The surface this antibody Fv covers is built from strands, a helix and nearby loops, with greasy side chains set among polar and charged ones. It belongs to a DUF4440 domain-containing protein from the Bacteroidota/Chlorobiota group. Every structure and binding effect described here is computed rather than measured.

Target: MIEEQLKKQFQQIENNFNIAVISNKVDEIKKCITSDWVLVDSQGGIIPQEGFFKVLEQGSLTHSTMTKEILRVKVYGDIALVTGRGQNTGTWQGQPLEADEWITDVYKKENDQWLCVLTHLTPVKK

Starting design: VH: QVQLKQSGAELMKPGASVKISCKATGYTFTSPVMEWVKQRPGHGLEWIGEIFPGNQKANYNEKFKGKATLTADTSSNTAYMQLSSLTSEDSAVYYCARPIPPKYRYYIWQFFAFWGQGTSVTVSS VL: DIQLTQSPASLSASVGETVTITCRASGNNYARVAWYQQKQGKSPQLLVYNNYKLADGVPSRFSGSGSGTQYSLKINSLQPEDFGNYYCQHSNYDSTTFGGGTKLELK

In silico complex, binder last:
């Protein structure tokens, strides 16, 4: 019961985050993350948010669709671990891309708002 | 094979402006970025900045803001650098360069695999 | 601003010797390093990128090493064509910085 309410809450938070990412607008994405948010990628390692913003602002990376099904939510005080499986589409360097990934987002609660501090991506093996 | 061909040498007067072109041919990569580098005689390499032709967004070394303006024409696969208010300090060889095509979507580094032949700019005293 | 200190500024060596050129960054800033060779009157040529990876067509006597703030280019068994200028490059999400260069001369 409480876990189902947490999943619904974080599904809405993740949907809003996905909408911000699909916008490809840095200012919208910043509303969902902390100032020290990083992306961990299987190929590039730790990507600071400034690097992520650079590839979006340059037009090197675009997102068209993005979904995530939440599978697990665990809350430890003001920290939440939100794990699921997601797919996204877009372009990289002008070429179509698709991704299917295990995703863990770590959230921190600040002023009654959950902000993402870390996104960790693991590619689903085909 | 990628080749970068730059416009020819320029002899300029102080205070003038000059525009250097860099045309990519033999295109086998989809890299959206062109890099620009300055080299004065007896000095090393200085990064000027980069232009992303897809959205015309440029990123500059702070030292060259107000001095260099980077643009691109995607239809001709040509990048341009304009230098304004020329002084003797602008006398140099200017290179365009294109990085290794990134292999994955969060690739944030630029390593200059392909270089133009250089354009000599000489600003008379 | 990341400062990039390349040393030595010049180096004399004989054919067959092994030399090492170093590059030190003032900070890490999620950067990776490349190395370039430039011969008199020619454009620079990429030798090593991503700290360690040889560019296509570069002989295996060249190798890169290092991480964090300190990086090296090693040239084993120098050949006559290896004399010239060498530059390190520090690349991050924001900017590119070149080292001051090393002139490698025949002793």
């Amino acid at each position: 019961m409480i876990e189902e309410q947490l999943k619904k809450q974080f599904q809405q938070i993740e949907n809003n985050f996905n909408i911000a990412v699909i916008s490809n607008k840095v200012d919208e994405i910043k509303k969902c993350i902390t100032s020290d948010w990083v992306l961990v990628d299987s190929q590039g390692g730790i990507i600071p948010q400034e690097g992520f913003f650079k590839v979006l602002e340059q037009g090197s990376l675009t997102h068209s669709t993005m979904t995530k099904e939440i599978l697990r939510v665990k809350v430890y005080g003001d920290i939440a671990l939100v794990t699921g499986r997601g797919q996204n589409t877009g372009t990289w360097q002008g070429q179509p891309l698709e991704a299917d990934e295990w995703i863990t987002d770590v959230y921190k609660k600040e002023n009654d708002q959950w902000l993402c501090v870390l996104t960790h991506l693991t590619p689903v093996k085909k | 094979q990628v080749q970068l061909k730059q416009s020819g040498a320029e002899l300029m007067k102080p205070g003038a402006s000059v525009k250097i072109s860099c045309k990519a041919t033999g295109y086998t990569f989809t890299s959206p970025v062109m890099e620009w580098v300055k080299q004065r005689p007896g000095h090393g390499l200085e990064w000027i900045g980069e232009i992303f032709p897809g959205n015309q967004k440029a990123n500059y070394n702070e030292k060259f803001k107000g001095k260099a303006t980077l643009t691109a024409d995607t239809s001709s696969n040509t990048a341009y650098m304009q230098l304004s208010s020329l002084t003797s300090e602008d006398s140099a060889v200017y290179y365009c360069a294109r990085p290794i095509p990134p292999k994955y979507r969060y690739y944030i580094w630029q390593f200059f695999a392909f270089w133009g032949q250089g354009t000599s700019v000489t600003v008379s005293s | 601003d990341i400062q990039l200190t390349q040393s030595p500024a010049s180096l004399s060596a004989s054919v067959g010797e092994t030399v090492t050129i170093t590059c030190r960054a003032s900070g890490n800033n999620y950067a990776r390093v490349a190395w370039y060779q430039q011969k008199q009157g020619k454009s620079p040529q990429l030798l090593v990128y991503n700290n360690y990876k040889l560019a296509d067509g570069v002989p295996s006597r060249f190798s890169g090493s290092g991480s964090g703030t300190q990086y090296s280019l090693k040239i084993n068994s120098l050949q006559p064509e290896d004399f010239g200028n060498y530059y390190c490059q520090h690349s991050n999400y924001d900017s590119t910085t070149f080292g001051g260069g090393t002139k490698l001369e025949l002793k």

Numbering runs sequentially along each chain. Binder residues are marked heavy or light, and the starting design is initially the best design so far.

Is predicted binding gained or reduced with heavy Lys57Asn/Arg105Phe/Tyr106Lys?

Result: Greatly reduced. Heavy Tyr106 lay against target Leu39, Asp41, Ile47, Phe52, Leu61 and Leu121, a mostly hydrophobic pocket that lysine hardly engages. Heavy Phe105 gives up arginine's packing, its hydrogen bond to target Asn88 and its salt bridge to target Glu101. These losses probably outweigh the new bond from heavy Asn57 to the target's Glu57 backbone.

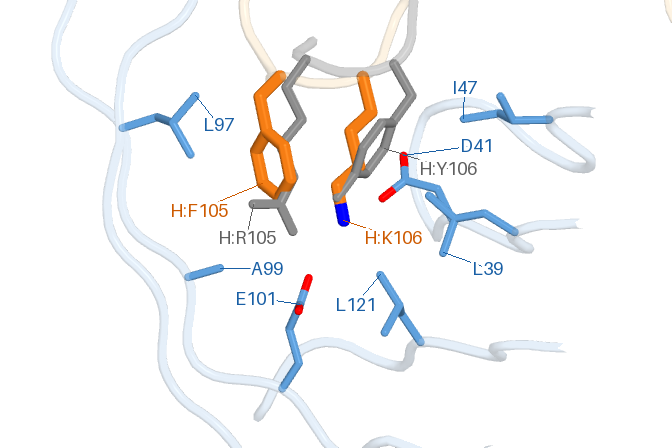
Heavy Tyr106Lys and Arg105Phe near target Leu39, Asp41 and Glu101, with old side chains gray, new ones orange and target residues blue. Each close-up shows one of several predicted models, with close polar atoms joined by dashes; the description keeps to bonds found in a majority of the models.

Is the heavy Ser31Thr/Tyr104Asp/Arg105Lys plus light Asp94Lys mutant predicted to bind better, worse or the same as the best design so far?

Result: About the same. Heavy Lys105 keeps arginine's packing on target Leu61, Trp92 and Leu97 and the Asn88 bond, without the salt bridge. Heavy Asp104 brings a like charge near target Asp41, heavy Thr31 settles against target Gln93, and light Lys94 makes no lasting contact. Gains and losses may cancel.

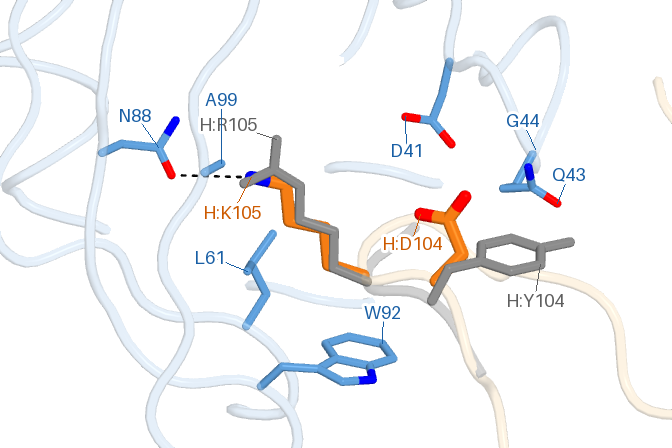
Heavy Arg105Lys and Tyr104Asp near target Asp41, Asn88 and Trp92.

Does light Tyr93Trp reduce the binder's modelled hold on the target?

Result: No, the hold is essentially unaffected. Both rings rest on target Pro48, Glu50 and Gly51, and the backbone hydrogen bond with target Lys54 remains. The extra bulk finds nothing new.

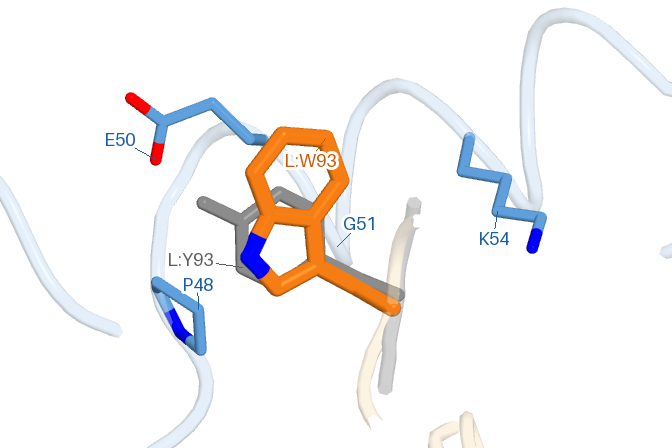
Light Tyr93Trp near target Pro48, Glu50, Gly51 and Lys54.

Is the heavy Phe29Leu mutant expected to hold the target as well as before?

Result: Yes, about as well. Neither side chain at this CDR-H1 position touches the target consistently.

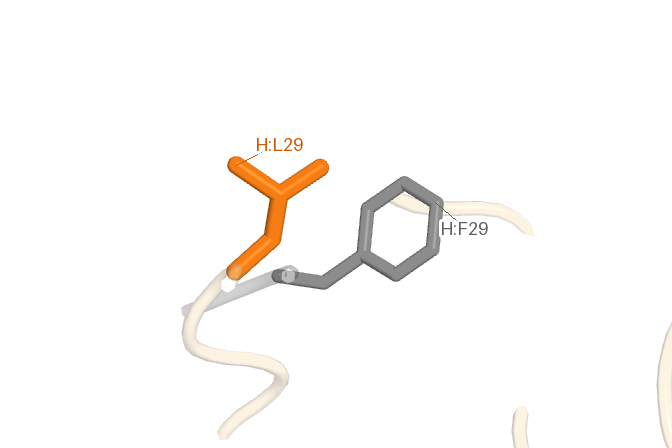
Heavy Phe29Leu, with no target residue close enough to draw.

Does the heavy Pro32Ser/Phe52Trp/Tyr104Lys plus light Asn92Gly mutant lose predicted affinity?

Result: Yes, affinity is lost. Heavy Trp52 adds a hydrogen bond to target Gln58, but heavy Lys104 drops tyrosine's contacts with target Gly44 and Trp92. Nearby, heavy Arg105 leaves target Leu61 and heavy Tyr106 leaves target Leu121. Heavy Ser32 and light Gly92 make no lasting contact. A loosened CDR-H3 could be responsible, though no substitution can be singled out.

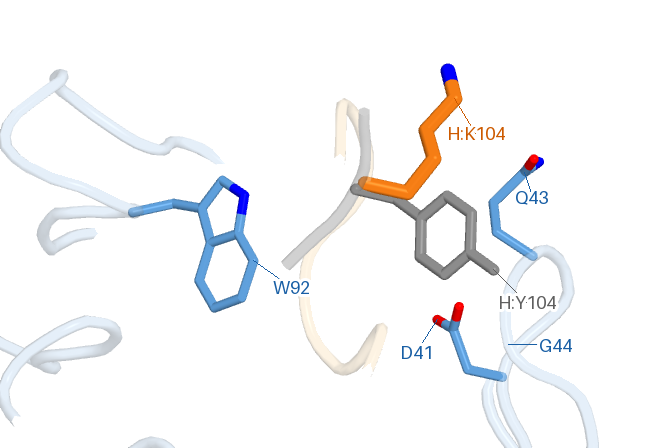
Heavy Tyr104Lys near target Asp41, Gln43, Gly44 and Trp92.

Does heavy Ser31Asn/Arg105Ser/Tyr106Leu plus light Asp94Tyr make the modelled association less stable?

Result: Yes, it becomes less stable. Heavy Ser105 retains only the contact with target Trp92. Heavy Leu106 is suitably greasy but no longer reaches target Leu61 or Leu121, suggesting that size matters too. Light Tyr94 gains packing on target Glu50, while heavy Asn31 stays clear of the target.

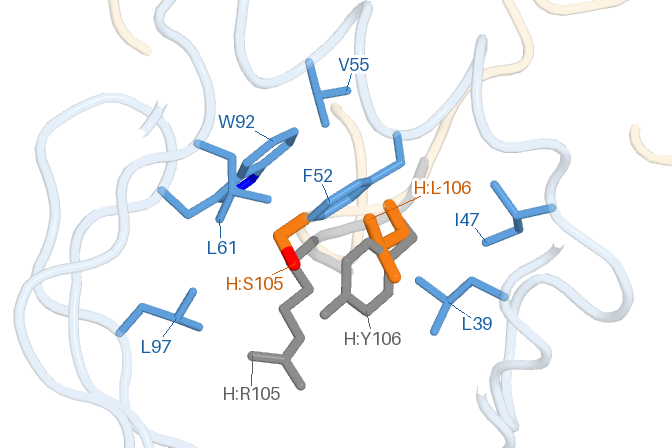
Heavy Arg105Ser and Tyr106Leu near target Leu39, Ile47, Leu61 and Trp92.

Is computed binding gained or reduced with heavy Tyr106Asp/Tyr107His/Ile108Asn?

Result: Reduced, and the binder shifts position. Heavy Asp106 abandons the pocket, plausibly because a short, charged side chain suits its greasy lining poorly. Heavy Asn108 only grazes the surface where isoleucine pressed on target Gly51. Heavy His107 sits closer against target Val55 and Trp92, evidently without making up the difference.

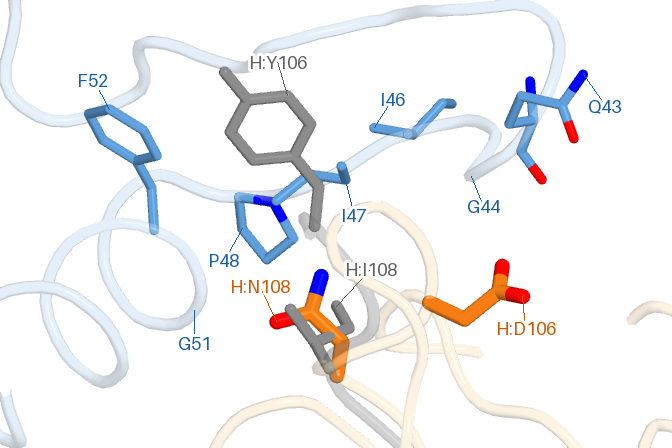
Heavy Tyr106Asp and Ile108Asn near target Gly44, Ile47 and Gly51, with the old binder laid onto the new pose.

Is the heavy Pro102Glu mutant predicted to be better, worse or the same at binding?

Result: Much the same. Proline's packing on target Trp92 and Gln93 gives way to a backbone hydrogen bond with Trp92, apparently an even trade.

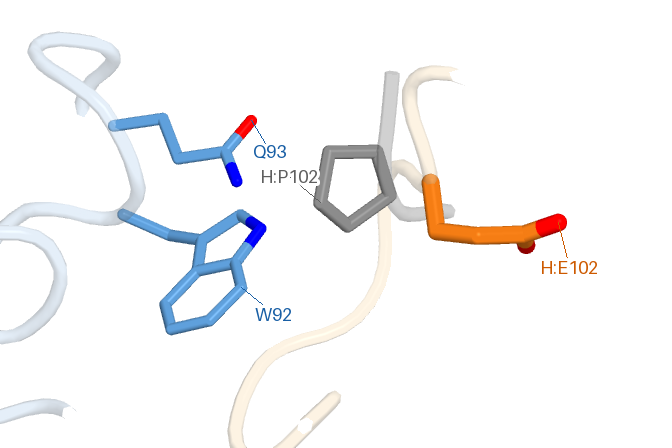
Heavy Pro102Glu near target Trp92 and Gln93.

Does heavy Tyr104His weaken the predicted hold on the target?

Result: No, it hardly changes. Histidine still lies against target Gln43 and replaces the backbone bond with target Trp92 by hydrogen bonds to target Asp41 and the Gly44 backbone. New polar contacts need not bring a net gain.

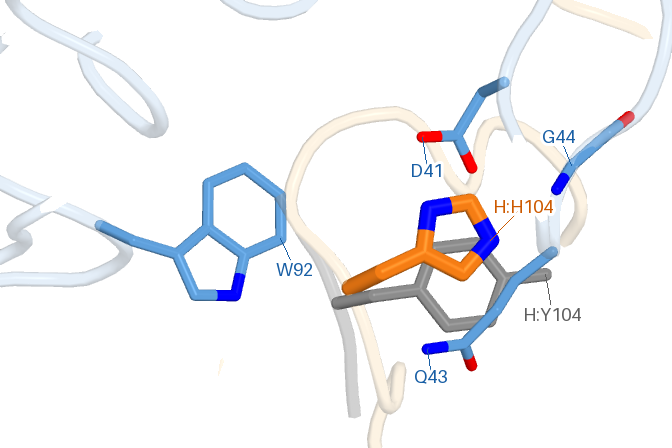
Heavy Tyr104His near target Asp41, Gln43, Gly44 and Trp92.

Is the heavy Tyr104Trp/Arg105Leu/Tyr107Gly plus light Arg32Tyr mutant expected to hold on as well as before?

Result: No, far less well. Heavy Leu105 still meets target Leu61 and Leu97 but cannot make arginine's polar bonds. Heavy Trp104 keeps only target Gln43, and heavy Tyr106 loses target Ile47. Heavy Gly107 and light Tyr32 merely brush the target. Glycine may also slacken the loop, but these effects cannot be separated.

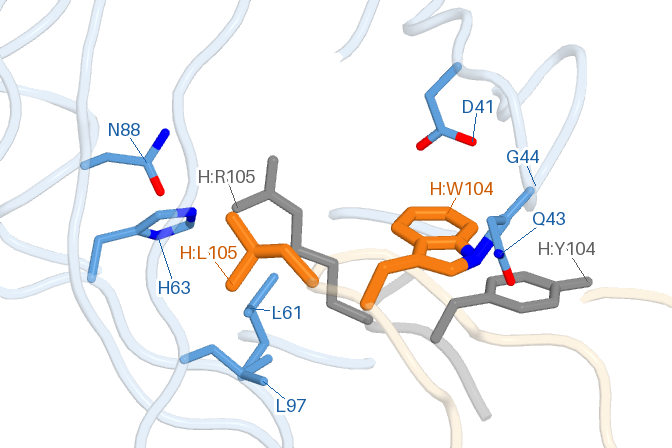
Heavy Arg105Leu and Tyr104Trp near target Gln43, Leu61, Asn88 and Leu97.

Does the heavy Tyr106Arg mutant lose computed affinity?

Result: Yes, affinity falls. Arginine forms a salt bridge with target Asp41 and still touches target Leu39, Phe52 and Leu61, but lets go of Ile47 and Leu121. This lone substitution suggests that pairing a charge does not repay the loss of a ring in the pocket.

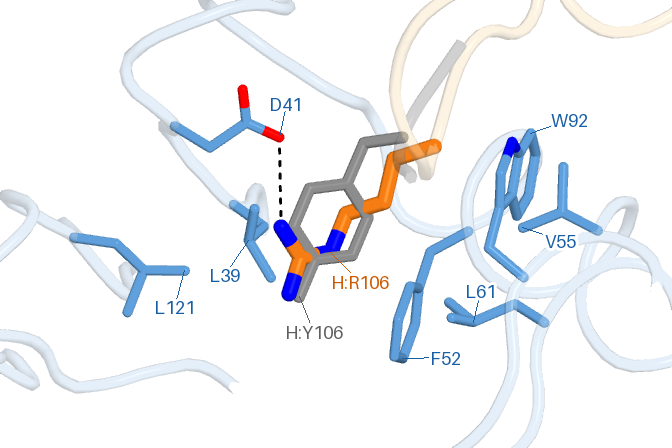
Heavy Tyr106Arg near target Leu39, Asp41, Phe52 and Leu121.

Does heavy Gly54Ala/Tyr106Phe plus light Lys53Asp make the predicted association less stable?

Result: No, it becomes more stable, and this mutant is now the best design so far. Heavy Phe106 keeps target Leu39, Ile47, Phe52 and Leu61, trades Asp41 and Leu121 for Val55 and Trp92, and forms a backbone bond with Gln43. Shedding the hydroxyl may let the ring settle among greasier neighbours. Heavy Ala54 also gains a contact, with target Gly59, while light Asp53 makes none, so the credit stays with the combination.

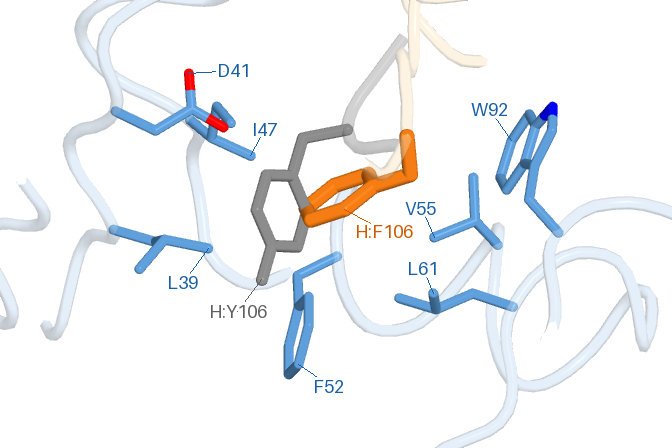
Heavy Tyr106Phe near target Leu39, Ile47, Phe52, Val55, Leu61 and Trp92.

Is modelled binding gained or reduced with heavy Arg105His?

Result: Reduced, so arginine stays. In this design, heavy Arg105 hydrogen-bonds to target His63, touches Ala99 and forms the salt bridge with Glu101. The shorter histidine only rests on target Asp41, and several backbone bonds elsewhere disappear. The lost polar contacts probably matter in this setting.

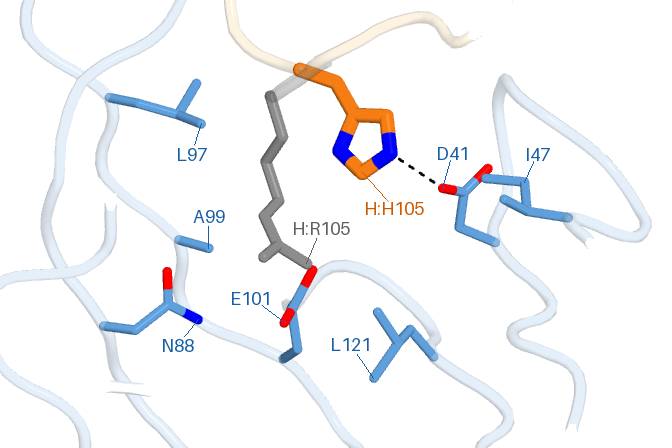
Heavy Arg105His near target Asp41, Ala99 and Glu101.

Is the heavy Tyr107Ser mutant predicted to bind better, worse or the same?

Result: Better, and it becomes the best design so far. Tyrosine lay against target Gln43, whereas serine just skims target Val55 and Trp92, and some contacts elsewhere vanish. The contacts do not explain the gain.

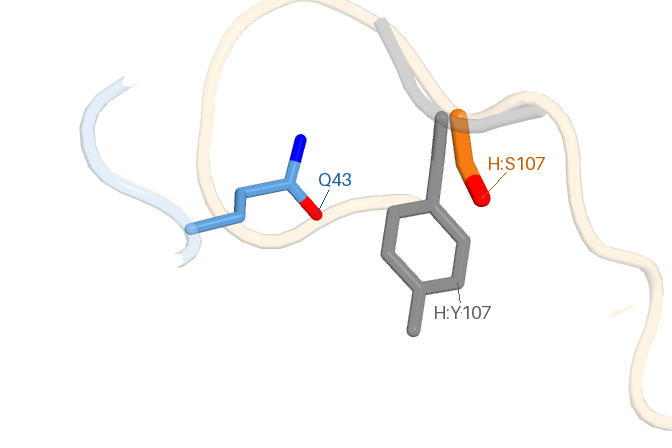
Heavy Tyr107Ser near target Gln43.

Does heavy Pro101Ile/Arg105His plus light Arg32Lys/Val33Pro reduce the computed hold on the target?

Result: No, the hold becomes firmer, and these substitutions are kept. Heavy Ile101 reaches target Gln93, which proline did not. Heavy His105 again forfeits the bonds to target His63 and Glu101, but now lies against Gln43 and makes a backbone bond with Trp92, as heavy Pro102 also does. Light Lys32 only grazes the target, and light Pro33 has no lasting contact. Since histidine alone hurt earlier, its effect probably depends on the surrounding loop.

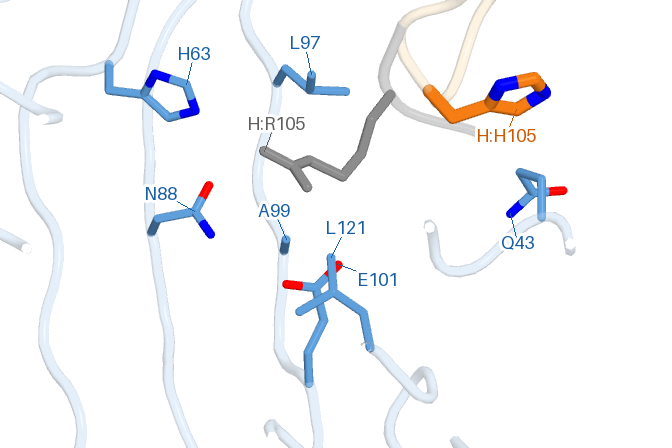
Heavy Arg105His near target Gln43, His63 and Glu101.

That mutant is the overall best, predicted to bind far better than the start, with a confidently modelled interface. It carries heavy Gly54Ala/Pro101Ile/Arg105His/Tyr106Phe/Tyr107Ser and light Arg32Lys/Val33Pro/Lys53Asp.

Final design: VH: QVQLKQSGAELMKPGASVKISCKATGYTFTSPVMEWVKQRPGHGLEWIGEIFPANQKANYNEKFKGKATLTADTSSNTAYMQLSSLTSEDSAVYYCARPIIPKYHFSIWQFFAFWGQGTSVTVSS VL: DIQLTQSPASLSASVGETVTITCRASGNNYAKPAWYQQKQGKSPQLLVYNNYDLADGVPSRFSGSGSGTQYSLKINSLQPEDFGNYYCQHSNYDSTTFGGGTKLELK

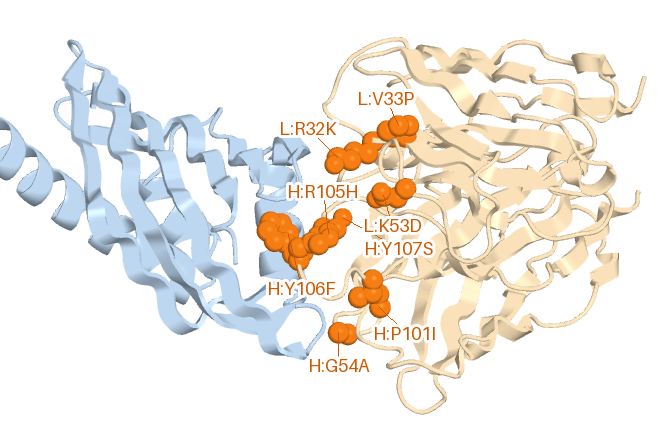
The whole final complex, with the target pale blue, the binder pale orange and side chains that differ from the start as orange spheres.

Above all, the predictions favor an uncharged aromatic ring at heavy 106, filling the target pocket of Leu39, Ile47, Phe52, Val55, Leu61 and Trp92. Every mutant with a charged side chain or leucine there fared worse. In the best model, hydrophobic heavy Ile108 and Trp109 extend this packing around target Ile47, while heavy Ile101 and Ser31 meet target Gln93. Heavy Glu50 pairs with target Lys54, heavy Phe52 lies on target Gln58, and light Tyr30 covers target Ile46. Either tyrosine or tryptophan serves at light 93, against the start of the target's helix.

At heavy 105, the predictions favor a sizeable side chain capable of hydrogen bonding: arginine, perhaps lysine, or histidine with suitable neighbours. Mutants carrying phenylalanine, leucine or serine there all declined, though always alongside other substitutions. Serine is preferred to tyrosine at heavy 107, and heavy 102 and 104 tolerate some change. The clearest thing to avoid is trading the pocket's ring for a charge, even one that finds a partner.